Designing a minibinder for an Aspergillus CSN8/PSMD8/EIF3K domain-containing protein

Target sequence: MPSLLHRYRYEARALTQRVPQSVSQNDPSLQNCSVVLRAVWQRNYEQVYKALRELPWSEQLKPIVSKYDAHFQEKTFKEVSRAYEAIRPAAAASYLGLDPDLAEQGDPAIIQKFTAREWKWDKETKLLHPKPIPVVPETTGDPSQGLDQIMALISKYGG

Starting binder: MSEKEERKFEIFQQLVDLIEEYLDIVEESDLNDSKKNEVYQVMRLFPILFANVFEDDDDIEEIEEFFELAKKVLGKIYKEFKKN

Co-folded model of the target and the binder:
Amino acid sequence: MPSLLHRYRYEARALTQRVPQSVSQNDPSLQNCSVVLRAVWQRNYEQVYKALRELPWSEQLKPIVSKYDAHFQEKTFKEVSRAYEAIRPAAAASYLGLDPDLAEQGDPAIIQKFTAREWKWDKETKLLHPKPIPVVPETTGDPSQGLDQIMALISKYGG
Amino acid sequence: MSEKEERKFEIFQQLVDLIEEYLDIVEESDLNDSKKNEVYQVMRLFPILFANVFEDDDDIEEIEEFFELAKKVLGKIYKEFKKN
Repeated sequence: MPSLLHRYRYEARALTQRVPQSVSQNDPSLQNCSVVLRAVWQRNYEQVYKALRELPWSEQLKPIVSKYDAHFQEKTFKEVSRAYEAIRPAAAASYLGLDPDLAEQGDPAIIQKFTAREWKWDKETKLLHPKPIPVVPETTGDPSQGLDQIMALISKYGG
Repeated sequence: MSEKEERKFEIFQQLVDLIEEYLDIVEESDLNDSKKNEVYQVMRLFPILFANVFEDDDDIEEIEEFFELAKKVLGKIYKEFKKN
């Protein structure tokens, strides 16, 4: 039986296969979606925002695309907060779909987007210090997290 | 499985069921190919984007917001379909 992670993709693939092949081959919206998802898989953060904001989307899809943009930005805020004790404003801006040149210049509007989330701005070093994220899982005792930690310890000492 | 992961799967399955119902209606309709293609274009993007969100996001409230938005969008498409 496939894992739960593969089950979402399996169901999505089955649905897309019901659409006639002639629609698939010439569908600009499907091509746009593929560009977004490829960028997400490649962790090409700037390309994700560029595709979401600059590609032509149908009117019916624009609310979903806009919500996905906000979702991706929020998820990436959390990832950067977990990954960095300090980060240059240009790098943080690139991860978050903000102007990296204005961020590096210390543009007050850009810097405020970080400080409003309680990130610290150190003017002497010109580094942002992300706010530490509280306990990552809202479900304490997620078995996969606990198992991953145990497996990492086993690999470290056994290998 | 965690209670959150089980709830996420239930929501995703409800979305899949809803899309399949709409696809059945479109396939059986006597609308011209141009109108059917407009509906198909929108219908195929939902499962691809939503599978990506559901795989990566543990925030059940955000998952529910995505589902409610999807239902609203699909409802609008269905209404446009019925008008013609």

All structures and binding effects here are predicted by computation, not measured.

Problem: Is a binder with aspartate 24 to tyrosine and leucine 69 to phenylalanine predicted to bind more or less avidly than the starting design, our incumbent?

Solution: Less avidly, and the model cannot place it reliably. Asp24 had a salt bridge to target Arg18, and Leu69 lay against target Pro63, Ile64 and Lys67. Lost charge or added bulk could be responsible.

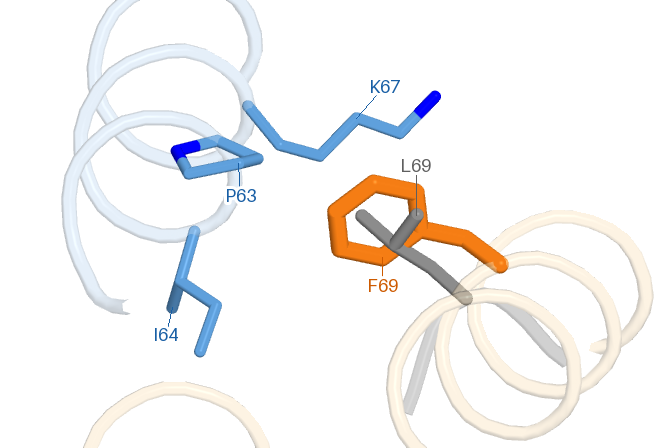
Leucine 69 to phenylalanine near target Pro63, Ile64 and Lys67, with the old side chain gray, the new orange and the target blue. Each close-up shows one of several predicted models, with close polar atoms joined by dashes; only those that persist from model to model count as bonds in the text.

Problem: What verdict would you give glutamine 41 to glutamate?

Solution: Neutral; predicted binding is flat, so the incumbent stays. Gln41 touched target Asp27. Glu41 brings a like charge near it but hydrogen-bonds to target Ser29, while binder Arg44 gains a salt bridge to Asp27. These effects may cancel.

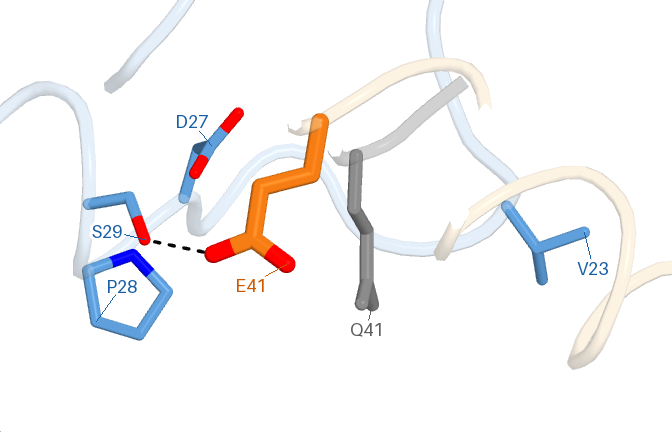
Glutamine 41 to glutamate near target Asp27 and Ser29.

Problem: Does the mutant with glutamine 41 to arginine and glutamate 65 to isoleucine bind less well?

Solution: Yes, less well in the prediction. Arg41 forms a salt bridge with target Asp27, but Ile65 only touches target Lys67, which Glu65 paired with. Binder Glu62 takes over that pairing, so the contacts leave the decline unexplained.

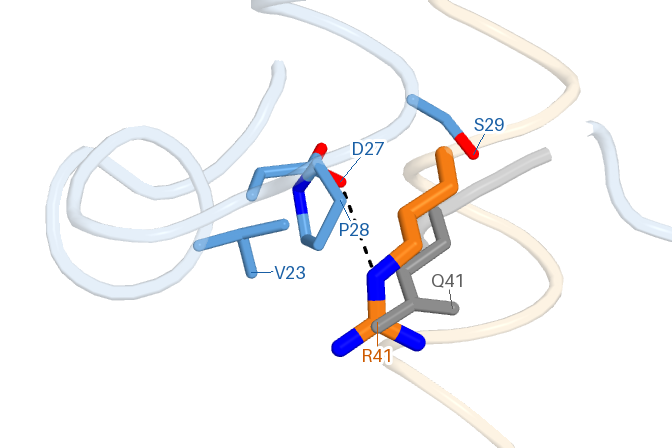
Glutamine 41 to arginine near target Asp27 and Ser29.

Problem: Is glutamate 62 to serine likely to harm binding?

Solution: No, it is predicted to be neutral, and is not kept. The hydrogen bond from this third-helix position to target His71 fades to a faint contact, suggesting it is dispensable.

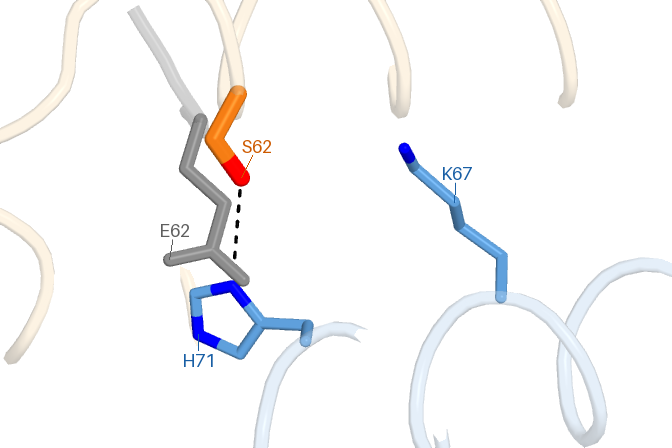
Glutamate 62 to serine near target Lys67 and His71.

Problem: Should glutamate 62 to glutamine with phenylalanine 66 to glutamate give more or less avid binding?

Solution: Far less avid, by prediction, with no dependable placement. Phe66 covered target Lys67, Tyr68 and His71. Since position 62 tolerated serine, a charge replacing that ring is the likelier cause.

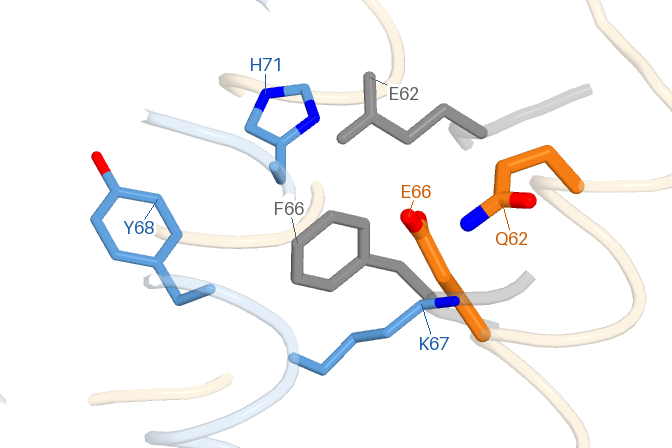
Phenylalanine 66 to glutamate and glutamate 62 to glutamine near target Lys67, Tyr68 and His71.

Problem: How would you judge phenylalanine 66 to leucine with leucine 69 to aspartate?

Solution: Unfavourable; predicted binding goes down. Leu66 only grazes target Lys67. Asp69 forms a salt bridge with that lysine but abandons target Pro63 and Ile64. The new charge pair apparently cannot replace the lost nonpolar contact.

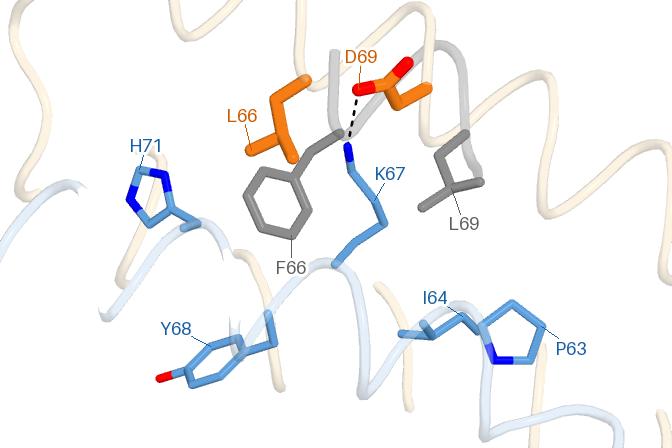
Leucine 69 to aspartate and phenylalanine 66 to leucine near target Pro63, Ile64, Lys67, Tyr68 and His71.

Problem: Does the lysine 8 to leucine mutant bind less well than the incumbent?

Solution: Yes, it is computed to bind less well. Lys8, in the first helix, only brushed target Tyr8, and Leu8 makes no lasting contact. Binder Glu20 now approaches the like charge of target Glu11, so the cost may be indirect.

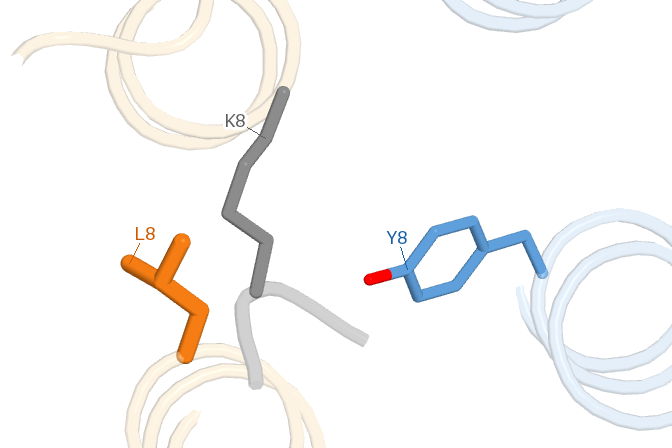
Lysine 8 to leucine near target Tyr8.

Problem: Is leucine 69 to arginine likely to be harmful?

Solution: Yes, very harmful in the model, which finds no trustworthy binding arrangement. Arginine probably suits target Pro63 and Ile64 poorly, and its charge may repel target Lys67.

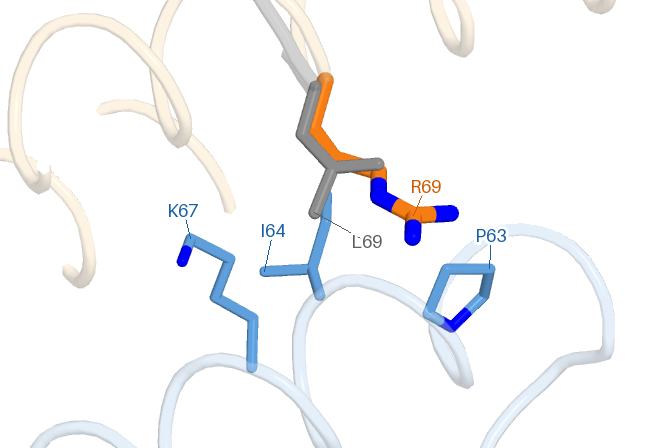
Leucine 69 to arginine, laid onto the earlier design's pose, near target Pro63, Ile64 and Lys67.

Problem: Can you tell me whether the valine 53 to isoleucine mutant binds more or less avidly?

Solution: More avidly, the model predicts, and it becomes the incumbent. Val53, in the second helix, touched target Tyr68 and His71. Ile53 rests on Tyr68, and binder Arg44 gains a hydrogen bond to the backbone of target Ser24. The extra carbon may improve the fit against the ring.

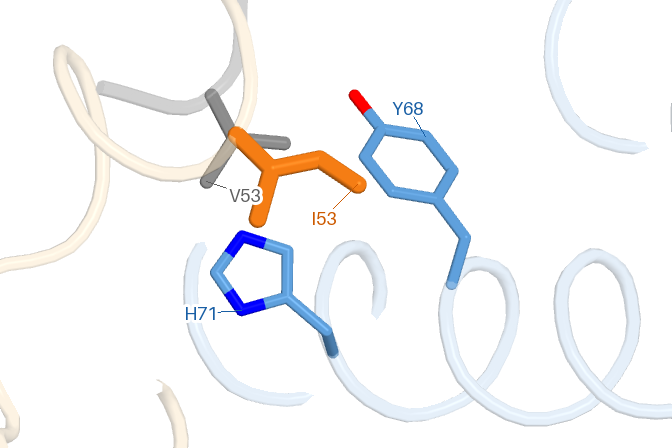
Valine 53 to isoleucine near target Tyr68 and His71.

Problem: What is your verdict on phenylalanine 9 to glutamate with leucine 69 to aspartate?

Solution: Very unfavourable; predicted binding falls steeply, and the binder shifts. Glu9 keeps its backbone hydrogen bond to target Tyr8 but loses target Arg7 and Glu11. Asp69 again trades target Pro63 and Ile64 for a salt bridge to Lys67. Either could contribute.

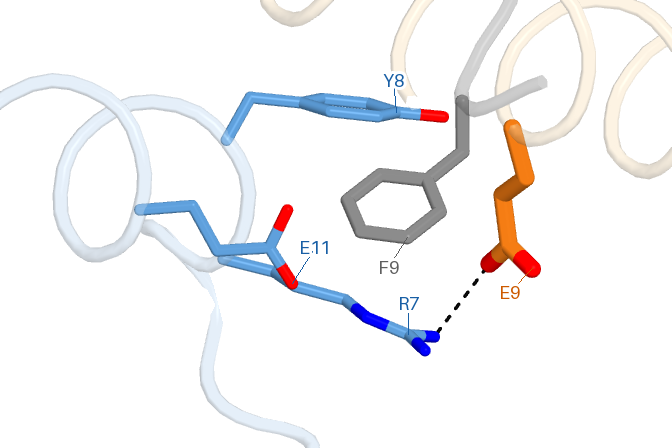
Phenylalanine 9 to glutamate near target Arg7, Tyr8 and Glu11.

Problem: Does the phenylalanine 54 to tyrosine mutant bind less well?

Solution: Yes, far less well by prediction. Both rings meet target Tyr8, but the binder shifts and its Phe9 loses the backbone hydrogen bond to that residue. The added hydroxyl may not fit here.

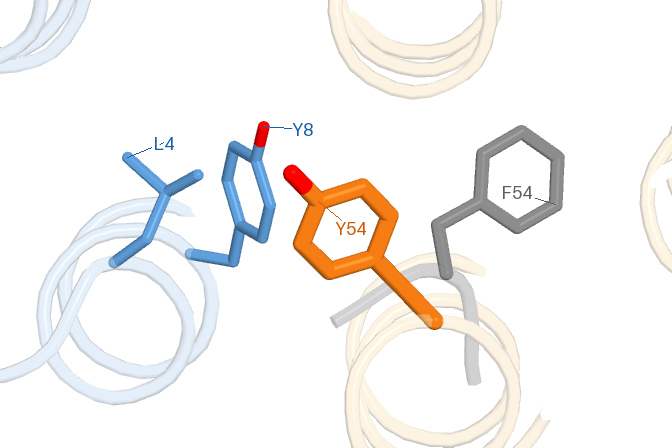
Phenylalanine 54 to tyrosine near target Leu4 and Tyr8.

Problem: Is phenylalanine 54 to serine with phenylalanine 66 to tyrosine likely to hurt?

Solution: Yes, harm is predicted, and the binder shifts. Ser54 scarcely reaches target Tyr8, while Tyr66 keeps target Lys67 but leaves Tyr68 and His71. Lost ring contact is a plausible cause, though the mutations cannot be separated.

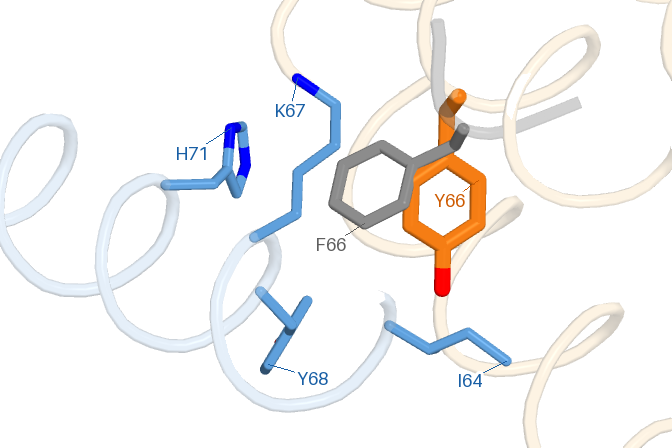
Phenylalanine 66 to tyrosine near target Lys67, Tyr68 and His71.

Problem: Would you expect the tyrosine 40 to histidine mutant to bind more or less avidly?

Solution: Far less avidly in the model. His40 meets the same target residues as Tyr40, namely Val19, Pro20 and Val23. A smaller, more polar ring may cover this nonpolar patch less effectively.

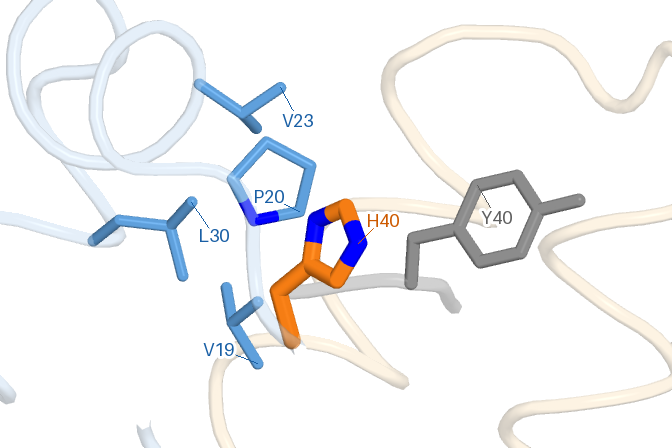
Tyrosine 40 to histidine near target Val19, Pro20 and Val23.

Problem: What verdict would you give leucine 45 to aspartate with phenylalanine 66 to leucine?

Solution: Very favourable; predicted binding rises sharply, and this mutant becomes the incumbent. Leu45 lay against target Leu30, Cys33 and Leu61. Asp45 gives up Leu30 and hydrogen-bonds to target Ser29, despite the like charge of target Asp27 nearby. Leu66 keeps only target Lys67. The hydrogen bond may help, but neither mutation is tested alone.

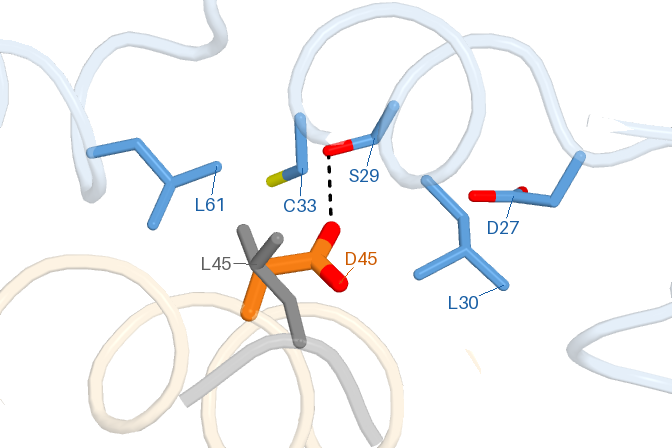
Leucine 45 to aspartate near target Asp27, Ser29, Leu30, Cys33 and Leu61.

Problem: Does the phenylalanine 46 to isoleucine mutant bind less well?

Solution: No, it is predicted to bind better, and takes over as incumbent. Phe46 touched target Leu61 and Ile64; Ile46 keeps Ile64, while binder Val42 reaches Leu61. Binder Leu49 and Asn52 now engage target Tyr68, so the smaller side chain may let the helix settle.

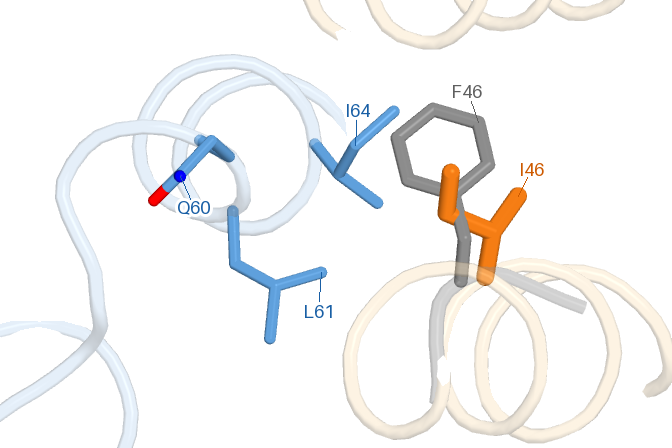
Phenylalanine 46 to isoleucine near target Leu61 and Ile64.

Problem: Is phenylalanine 9 to tryptophan with aspartate 45 to glutamate likely to be harmful?

Solution: Yes, severely so in the prediction. Trp9 keeps target Arg7 and Tyr8 and adds Glu11. Glu45 keeps target Cys33 and Leu61 but loses the hydrogen bond to Ser29. That loss or tryptophan's bulk could be responsible.

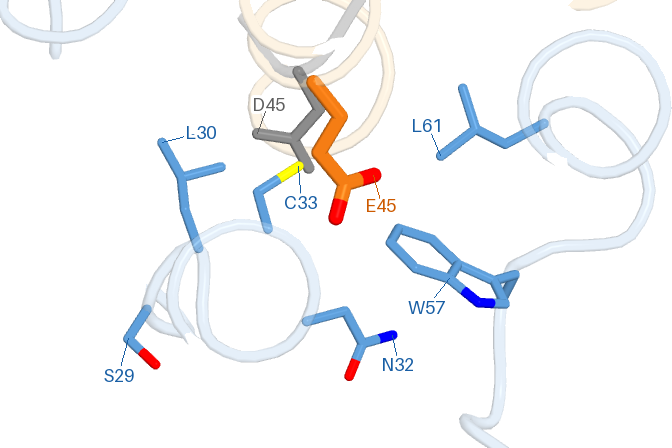
Aspartate 45 to glutamate near target Ser29, Cys33 and Leu61.

Problem: Does the glutamate 62 to alanine mutant bind more or less avidly?

Solution: About equally avidly, by prediction, so the incumbent stays. Glu62 by now only skims target Lys67 and His71, and Ala62 skims His71, so there seems little to lose.

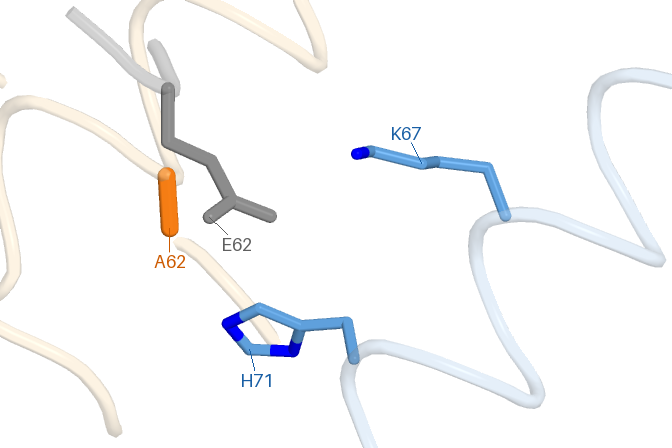
Glutamate 62 to alanine near target Lys67 and His71.

The best design carries leucine 45 to aspartate, phenylalanine 46 to isoleucine, valine 53 to isoleucine and phenylalanine 66 to leucine. It is predicted to bind far better than the start, with a confidently modelled interface.

Final binder: MSEKEERKFEIFQQLVDLIEEYLDIVEESDLNDSKKNEVYQVMRDIPILFANIFEDDDDIEEIEELFELAKKVLGKIYKEFKKN

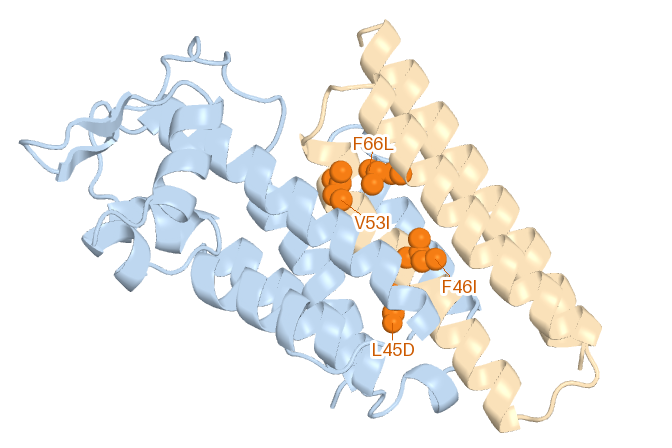
The final complex, with the target pale blue, the binder pale orange and the changed side chains as orange spheres.

What does this target want? The predictions favour a well-fitted second helix, with tyrosine at 40 over target Val19, Pro20 and Val23, isoleucine at 46 against target Ile64, isoleucine at 53 against target Tyr68, and phenylalanine at 54 against target Tyr8. They also favour aspartate at 45, reaching target Ser29, together with leucine at 66, though only as a pair.

On the other helices, the predictions favour keeping binder Lys8 and Leu69 and, less certainly, Phe9 and the acids at 24 and 65 that pair with target Arg18 and Lys67. Position 62 tolerates small residues. The changes to avoid are charge at 69, histidine at 40 and an added hydroxyl at 54. A new salt bridge is no guarantee of better predicted binding, especially when it costs nonpolar contact.